# Designing an antibody Fv against a Phobosvirus tail assembly protein

The target is the tail assembly protein from Phobosvirus, or possibly one domain of it: MTDNLEGVKVTVSDARAAGFCAAGMVKYLKDRGLSYRTLRDEGFDAAHLASFGDANFDKAVEVAVARTTAAQGADQ

The starting Fv, numbered sequentially along each chain, is: VH: QVQLQQPGAELVKPGASVKLSCKASGYTFDLNHMHWVKQRPGRGLEWIGRILLAYDITAYNEKFKSKATLQVDKPSSTAYMQLSSLTSEDSAVYYCARSGSLYLNIFQYWGQGTTLTVSS VL: QAVVTQESALTTSPGETVTLTCRSSTGAVTTSNNANWVQEKPDHLFTGLIGGTSNRAPGVPARFSGSLIGDKAALTITGGQTEDEAIYFCALQYGPSEVFGGGTKLTVL

Predicted starting complex, target first:
């Protein structure tokens, strides 16, 4: 179990799975000082998004954690 | 029923440190934030910072970054705020407040506050 | 550093509608500021009323509503009651930071 979100990236796919629609995502990010291009091309550090205290970002972080945890379990 | 329990008062000397507690009951620690807020008479409310309970991810008001340290102890369901290098300006009531699982009400539940008195 | 400004005091009467406002020094308040409204009653009794501009917390009476009016966030109390006498704080989010207003003392006569 990851206790500090280290190494976890939130991807555009994670955001979509968390319920963001594509049309709203660009504006939602921009209004909060974040770039959709960065999300699309690099992803965001989960710790950085979680630091916003934003419920929708928290949902996306949880999706990314679940995806990352499943991948680590598969390596076992 | 979420409840946040804080000690009523703390009396400390200038220059010392203090660790204020906020014990949560009525829910499990999860993907929610615990906020800390300072209130001085006539000065309104100041947001100190928050901590994401599940992962110890913090955000601080720049004014308080060198003053406050936020921590959680998951086994006891207790959030902590340590205040260092205390001065009379730190005398205030300090609240913990929890964001709700309802996503949008970030100050949904409040503790009753701890009155910190810094006195020589 | 953003400054959040509220009326210092307002007076209303039972049954009347009153609107409290919350202004940002950085410009128009938008939904990205996730306006929160908090009620303080005597003995430091704080209760969260509204979050995300307009979402009422469970158990909060329907007479409380949140909105954006012009460039400000607003808390409207429709048909105010004597127990609504309290101090009301708004908080606006700026990225990861939260900033409280100075609070509005609402008197119900």
């Amino acid at each position: 179990m990851t206790d500090n979100l280290e190494g976890v990236k939130v991807t555009v796919s994670d955001a979509r799975a968390a319920g963001f629609c594509a049309a709203g995502m660009v504006k939602y990010l921009k209004d909060r000082g974040l770039s959709y291009r960065t999300l699309r091309d690099e992803g965001f550090d989960a710790a950085h998004l979680a630091s916003f205290g934003d419920a929708n970002f928290d949902k996306a972080v949880e999706v990314a954690v679940a995806r990352t945890t499943a991948a680590q379990g598969a390596d076992q | 029923q979420v409840q946040l329990q804080q000690p009523g008062a703390e009396l400390v000397k200038p220059g010392a440190s203090v660790k204020l507690s906020c014990k949560a009951s009525g829910y499990t620690f999860d993907l929610n934030h615990m906020h800390w807020v300072k209130q001085r008479p006539g000065r309104g409310l100041e947001w100190i910072g928050r901590i994401l309970l599940a992962y110890d991810i913090t955000a601080y008001n720049e004014k308080f970054k060198s003053k406050a340290t936020l921590q959680v102890d998951k086994p006891s369901s207790t959030a902590y705020m340590q205040l260092s290098s205390l001065t009379s300006e730190d005398s205030a009531v300090y609240y913990c407040a929890r964001s709700g699982s309802l996503y949008l009400n970030i100050f949904q539940y409040w503790g009753q506050g701890t009155t910190l008195t810094v006195s020589s | 550093q953003a400054v959040v400004t509220q009326e210092s005091a307002l007076t209303t009467s039972p049954g009347e509608t009153v609107t409290l406002t919350c202004r940002s020094s950085t410009g128009a308040v938008t939904t990205s500021n996730n306006a929160n409204w908090v009620q303080e009653k005597p003995d430091h009794l704080f209760t969260g009323l509204i979050g995300g501009t307009s979402n009422r917390a469970p158990g909060v009476p329907a007479r409380f509503s949140g909105s954006l009016i012009g460039d400000k966030a607003a808390l409207t109390i429709t048909g105010g009651q004597t127990e609504d006498e309290a101090i009301y704080f708004c908080a606006l989010q700026y990225g990861p930071s939260e900033v409280f207003g100075g609070g509005t003392k609402l008197t119900v006569l």

All complexes described here are computer models, and every binding outcome is a prediction drawn from them, not a measurement.

## CDR-H2 and the surrounding loops

The first mutant carries H:Tyr55Met (H: and L: mark the antibody's heavy and light chains; target residues have no prefix). The original tyrosine, in CDR-H2, rests against Asp3 and Leu5 in the target's N-terminal loop. The mutant ranks worse than the starting design. It cannot be placed reliably on the target, so its contacts are unknown, but a flexible methionine may be a poor substitute for a broad, rigid ring.

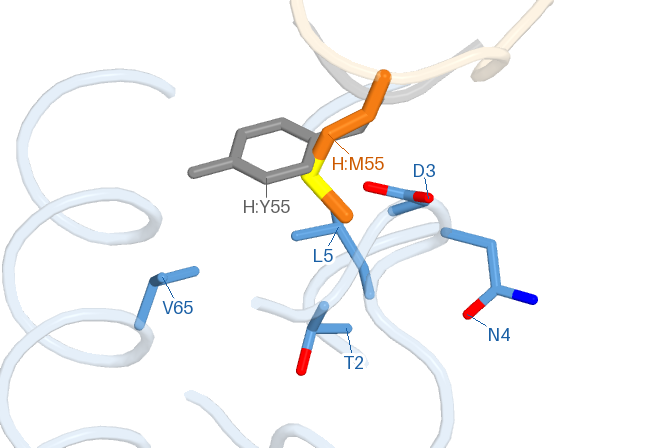
H:Tyr55Met overlaid on the earlier pose near Asp3 and Leu5, with the old side chain gray, the new one orange and target residues blue. Each close-up shows one of several predicted models, with close polar atoms joined by dashes; some don't hold up in repeat predictions, and the text doesn't count them.

The next mutant pairs H:Tyr55Arg with L:Ser32Thr, altering the same tyrosine and a CDR-L1 serine that lies against Asp31 and Arg32. Binding is predicted to be weaker than at the start. The pose is again uncertain. Arginine could in principle pair with Asp3, but it too sacrifices the ring, and the threonine may share responsibility.

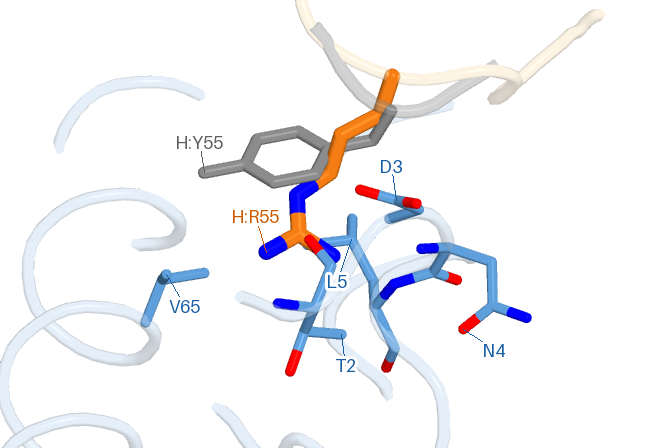
H:Tyr55Arg overlaid on the earlier pose, beside Asp3, Asn4 and Leu5.

H:Ile57Thr, H:Tyr103Phe and L:Pro96Val come together. The isoleucine contacts Leu5, Ala47, Ala50 and Ser51; the CDR-H3 tyrosine meets Ala55 and Lys59; and the CDR-L3 proline sits against Phe52. The result is a predicted loss, so the starting design remains the current lead. No dependable complex emerges. A hydroxyl in a largely nonpolar patch, or a loop loosened by losing its proline, could each contribute.

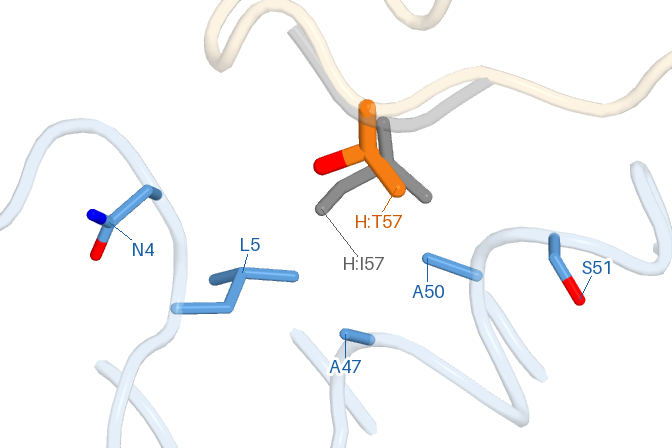
H:Ile57Thr overlaid on the earlier pose, among Leu5, Ala47, Ala50 and Ser51.

H:Ala54Lys replaces a CDR-H2 alanine that only grazes Asp3. This mutant is predicted to bind much more tightly and becomes the current lead. The lysine forms a salt bridge with Glu62, while H:Tyr103 loses its contact with Lys59. The gain probably comes from putting a long, positively charged side chain within reach of a carboxylate that alanine could not engage.

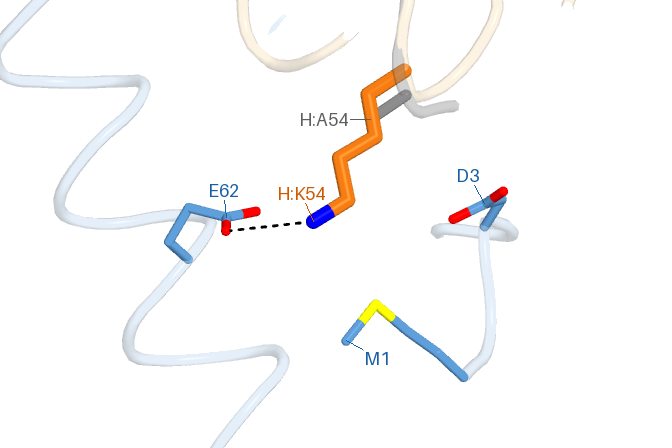
H:Ala54Lys with Met1, Asp3 and Glu62.

## The helices on either side of Gly53

On this background, H:Ala59Val is combined with H:Tyr103Phe. The alanine brushes Ser51, and the tyrosine now leans on Ala55. The modelled interaction gets weaker. Valine makes fuller contact with Ser51 and L:Ser32 reaches Arg32, but phenylalanine scarcely meets Ala55, H:Ile57 leaves Ala50, and L:Pro96 leaves Phe52. Closer packing at one spot seems to be paid for elsewhere.

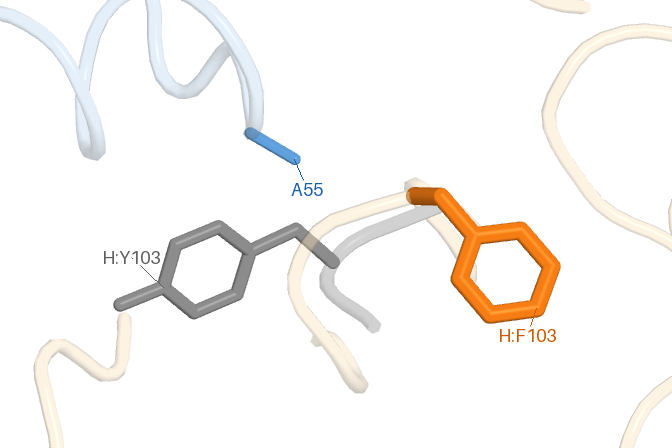
H:Tyr103Phe beside Ala55, with the earlier binder overlaid on the new pose.

Another mutant combines H:Arg50Phe, H:Ile57Val and H:Tyr103Ser. The arginine, in CDR-H2, hydrogen-bonds to the backbone of Ser51 and Phe52 and lies against Gly53. The isoleucine covers the patch around Ala50, and the tyrosine contacts Ala55. This design ranks far worse than the current lead, and its position on the target is unresolved. Helix ends often expose carbonyl oxygens that welcome an arginine, and phenylalanine cannot donate such bonds. That is a plausible cause, although the other mutations may contribute.

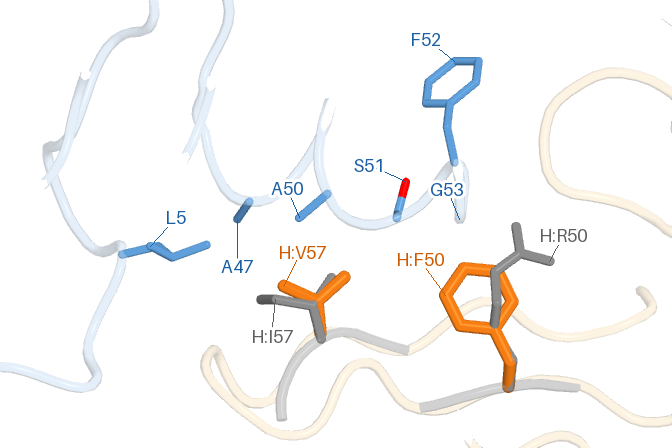
H:Ile57Val and H:Arg50Phe overlaid on the earlier pose, near Leu5, Ala50, Ser51, Phe52 and Gly53.

H:Leu31Phe changes a CDR-H1 leucine lying across Asp58 and Glu62, while H:Thr58Ile changes a CDR-H2 threonine in marginal contact with Ser51. Together they are predicted to impair binding. Phenylalanine keeps the leucine's partners and adds Val61, and H:Tyr55 and H:Leu104 pick up Asn4 and Ala55, respectively. However, the isoleucine finds no lasting partner, and L:Pro96 slips off Phe52. Losing that contact may outweigh the additions.

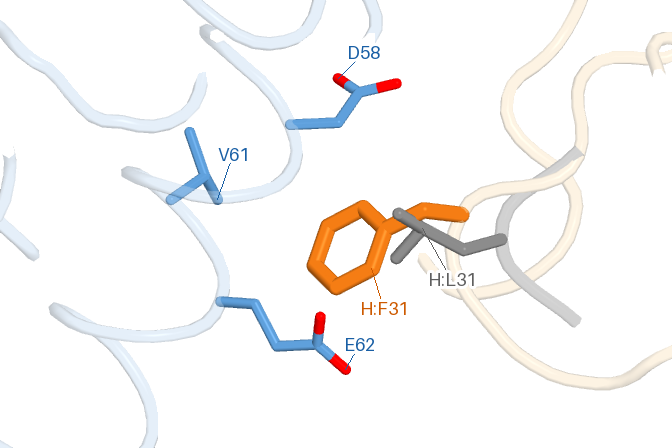
H:Leu31Phe with Asp58, Val61 and Glu62.

H:Leu31Arg, made alone, puts a positive charge where the leucine meets Asp58 and Glu62. Predicted binding is essentially unchanged, and the current lead stays. The arginine touches Glu62 without forming a salt bridge and gives up Asp58. Proximity to acidic residues is apparently not enough, perhaps because H:Lys54 already pairs with Glu62.

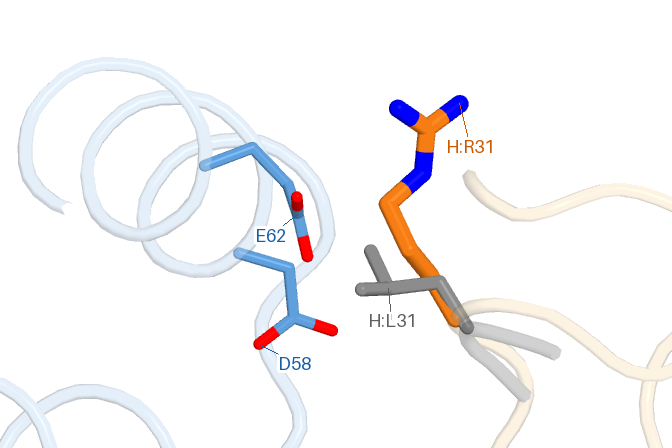
H:Leu31Arg with Asp58 and Glu62.

## The light-chain contacts and their heavy-chain neighbors

H:Thr58Val, L:Ser32Asn and L:Pro96Leu alter the threonine skimming Ser51, the serine against Asp31 and the proline against Phe52. A large predicted loss follows. With no trustworthy pose, the cause cannot be located. One possibility is that leucine, larger and less constrained than proline, disturbs the fit of CDR-L3 around Phe52.

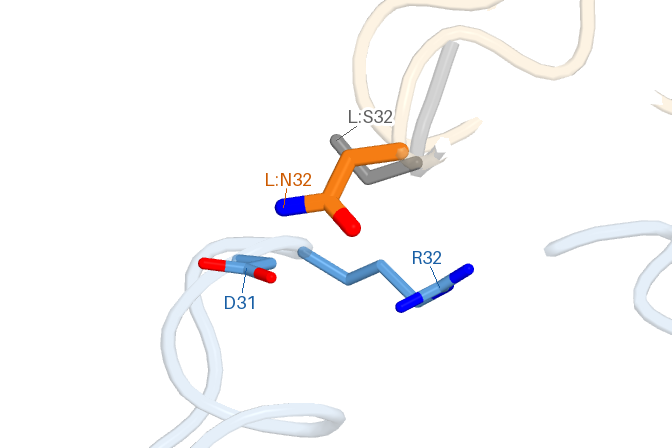
L:Ser32Asn overlaid on the earlier pose, beside Asp31 and Arg32.

Next, H:Lys54Met accompanies L:Gln93Arg. The lysine holds the salt bridge to Glu62, and the CDR-L3 glutamine hydrogen-bonds to the backbone of Phe52. The mutant is predicted to bind much more weakly. Its binding mode is unclear, but methionine offers similar length without charge and so cannot keep the salt bridge. Arginine may also be too long to reproduce the glutamine's bond.

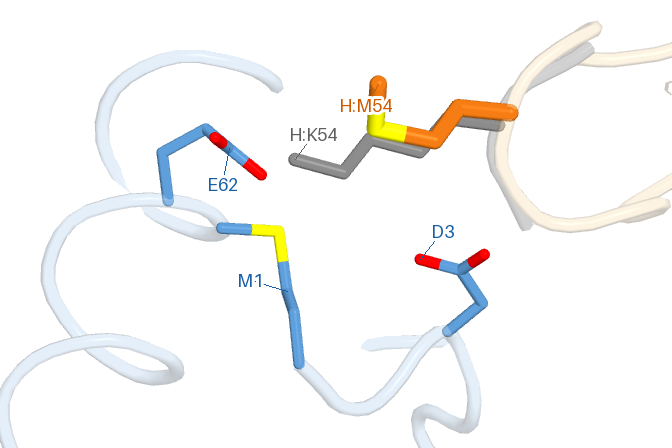
H:Lys54Met overlaid on the earlier pose, with Met1, Asp3 and Glu62.

H:Leu31Tyr and H:Tyr55Trp enlarge two side chains that share a partner. The leucine contacts Asp58 and Glu62; the tyrosine, in the current lead, hydrogen-bonds to Glu62 as well as resting on Asp3 and Leu5. The modelled interaction gets much weaker, and no well-defined complex results. Tryptophan lacks the tyrosine's hydroxyl, and two larger rings could crowd each other around Glu62.

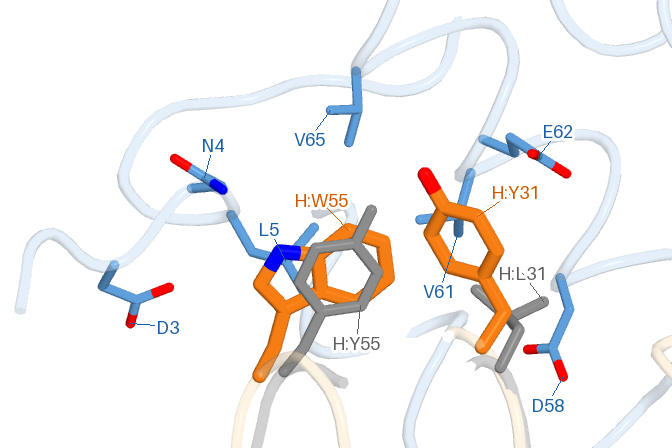
H:Tyr55Trp and H:Leu31Tyr with Asp3, Leu5, Asp58, Val61 and Glu62.

H:Arg50Asp, L:Gly95Asn and L:Pro96Leu all lie around Phe52. The arginine bonds to the backbone there and at Ser51, the glycine just reaches Phe52, and the proline presses against it. The combination ranks far worse, leaving the H:Ala54Lys design as the current lead. The model settles on no reliable arrangement. Aspartate would face backbone oxygens with a negative charge and no hydrogen to donate, and the light-chain mutations could reshape CDR-L3.

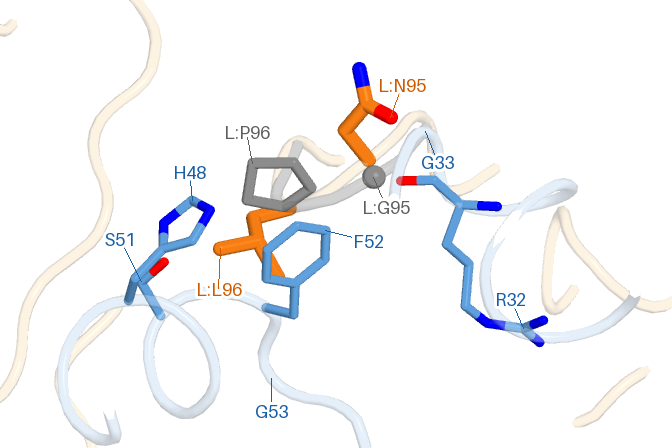
L:Pro96Leu and L:Gly95Asn overlaid on the earlier pose, near Ser51, Phe52 and Gly53.

## The heavy-chain surface from Ala47 to Glu62

H:Ile57Val and H:Tyr103Leu trim the isoleucine that spans Leu5, Ala47, Ala50 and Ser51 and the tyrosine that meets Ala55. The pair is predicted to improve binding, and both mutations pass into the current lead. Valine lets go of Leu5 but keeps the helix contacts, and leucine still touches Ala55. The contacts do not explain the gain, though compact aliphatic groups may sit more easily on these small residues. The result also suggests that valine was not the main problem when it accompanied H:Arg50Phe.

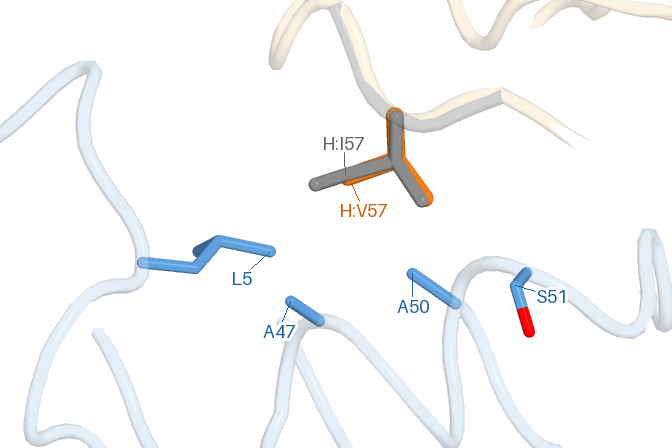
H:Ile57Val with Leu5, Ala47, Ala50 and Ser51.

H:Leu52Ala shortens a CDR-H2 leucine that has only slight contact with Ala50 and Asp58. It brings a predicted loss. Alanine has no steady hold on the target, although H:Lys54 gains contact with Asp3, and H:Tyr55 with Val61 and Val65. A side chain longer than alanine may be needed here to fill space or support the loop.

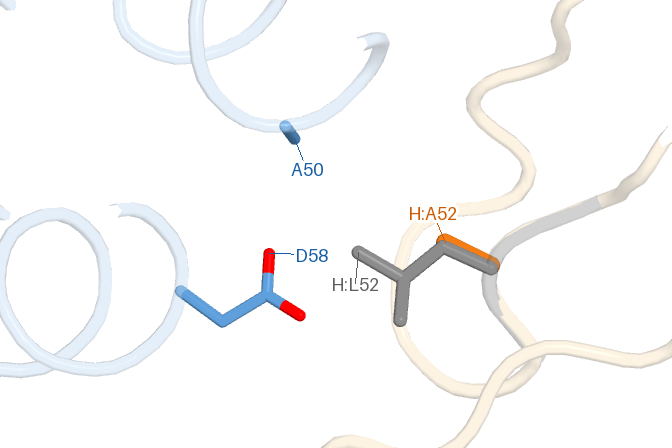
H:Leu52Ala with Ala50 and Asp58.

The following mutant carries H:Leu31Tyr, H:Leu52Asn and H:Gly100Asn. The first leucine lies on Asp58 and Glu62, the second skims Ala50 and Asp58, and the CDR-H3 glycine makes no persistent contact. It is predicted to bind more tightly and becomes the current lead with all three mutations.

H:Tyr31 spreads across Asp58, Lys59 and Glu62, and H:Asn52 hydrogen-bonds to the backbone of Ala50, while H:Asn100 stays clear of the target. Elsewhere, H:Ser101 gains a hydrogen bond to Asp58, H:Arg50 settles against Phe52, and H:Tyr55 reaches Val61. The new polar bonds and wider packing plausibly explain the gain, but no single mutation can be credited. Since H:Tyr31 is accommodated here, its earlier loss alongside H:Tyr55Trp more likely reflects the tryptophan or the pairing.

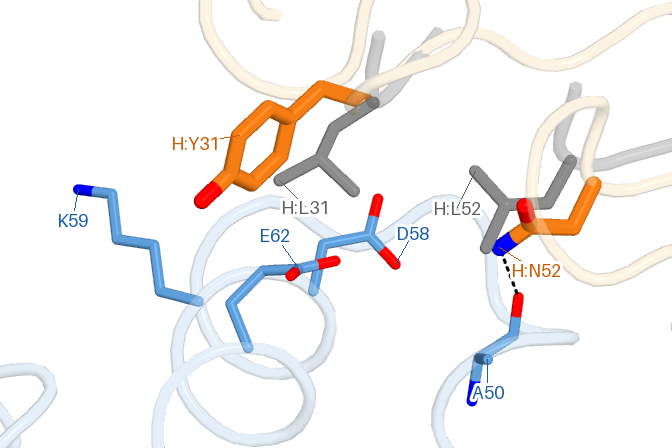
H:Leu31Tyr and H:Leu52Asn with Ala50, Asp58, Lys59 and Glu62.

H:Tyr31Pro and H:Leu102Phe replace the tyrosine spanning Asp58, Lys59 and Glu62 and a CDR-H3 leucine resting on Lys59. The predicted loss is large. Neither new residue stays in contact with the target. H:His33 and H:Ser101 also lose their hydrogen bonds to Asp58, and H:Asn52 its bond to Ala50. Disrupting the packing along this helix appears to unsettle the nearby polar network.

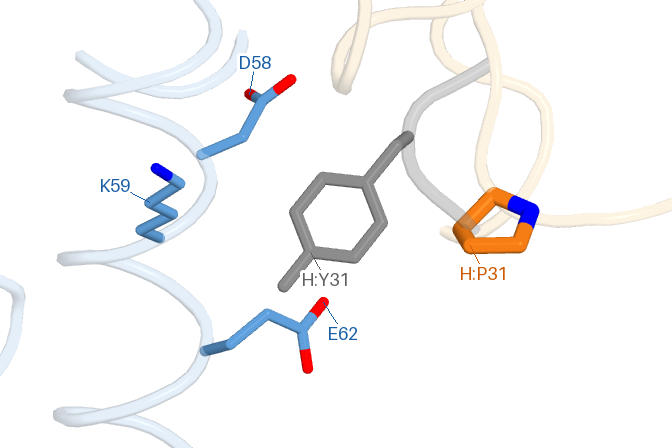
H:Tyr31Pro with Asp58, Lys59 and Glu62.

H:Tyr31Leu, H:Ser101Pro and H:Leu102Gln alter that same tyrosine and leucine, together with the serine that touches Ala55 and bonds to Asp58. The mutant ranks worse than the current lead. The restored leucine only brushes Glu62, proline has faint contact with Ala55, and glutamine finds no stable partner. Thinner coverage of the helix and removal of the serine hydroxyl probably account for the loss.

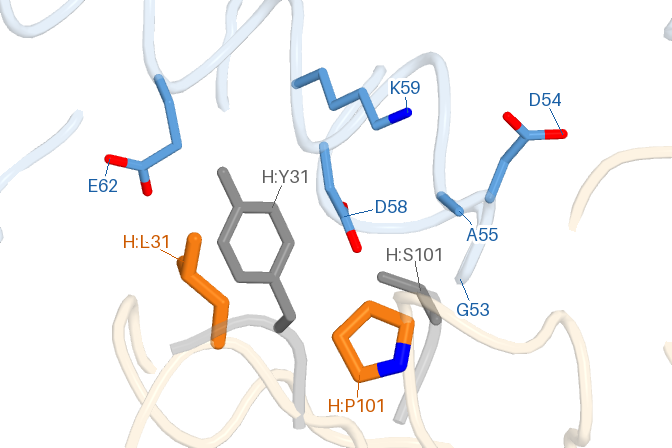
H:Ser101Pro and H:Tyr31Leu with Ala55, Asp58, Lys59 and Glu62.

## The interface as a whole

The best design carries H:Leu31Tyr, H:Leu52Asn, H:Ala54Lys, H:Ile57Val, H:Gly100Asn and H:Tyr103Leu. It ranks far better than the starting Fv, and its interface is modelled with confidence.

Its sequence is: VH: QVQLQQPGAELVKPGASVKLSCKASGYTFDYNHMHWVKQRPGRGLEWIGRINLKYDVTAYNEKFKSKATLQVDKPSSTAYMQLSSLTSEDSAVYYCARSNSLLLNIFQYWGQGTTLTVSS VL: QAVVTQESALTTSPGETVTLTCRSSTGAVTTSNNANWVQEKPDHLFTGLIGGTSNRAPGVPARFSGSLIGDKAALTITGGQTEDEAIYFCALQYGPSEVFGGGTKLTVL

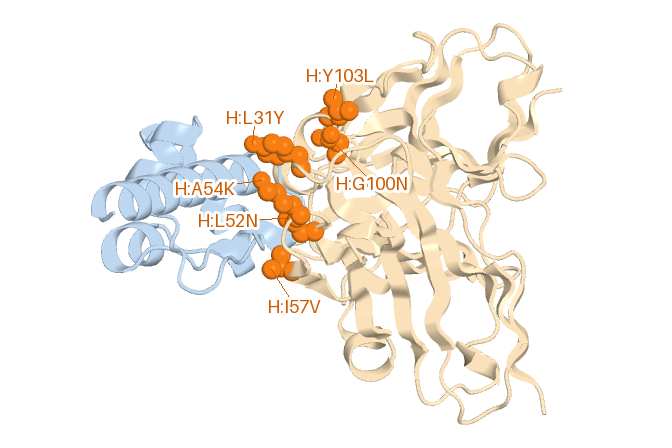
The final complex, with the target pale blue, the binder pale orange and side chains that differ from the start shown as orange spheres.

Along the helix bearing Asp58 and Glu62, the predictions favor a positive charge placed to make a salt bridge. H:Lys54 is the clearest case, being the only gain traced to a single mutation; arginine at H:31 brings no such benefit. They also favor hydrogen-bond donors for these carboxylates, with H:His33 and H:Ser101 serving Asp58 and H:Tyr55 serving Glu62. H:Tyr31 and H:Leu102 supply packing around Lys59. In the N-terminal loop, the H:Tyr55 ring covers Asp3 and Leu5, and the framework residue H:Lys74 forms a salt bridge with Asp3.

From Ala50 to Phe52, the models favor side chains that hydrogen-bond to the target's backbone: H:Asn52, H:Arg50 and L:Gln93. Compact residues suit the adjoining surfaces, with H:Val57 on Ala47, Ala50 and Ser51, L:Pro96 on Phe52, and L:Ser32 on Asp31.

The predictions argue against removing the charge at H:54, replacing H:Tyr55 or shrinking H:52 to alanine. They also disfavor changing H:Arg50 or L:Pro96 and introducing proline at H:31 or H:101, although those warnings come only from combined mutations. Overall, they favor well-placed polar bonds supported by snug packing over added bulk alone.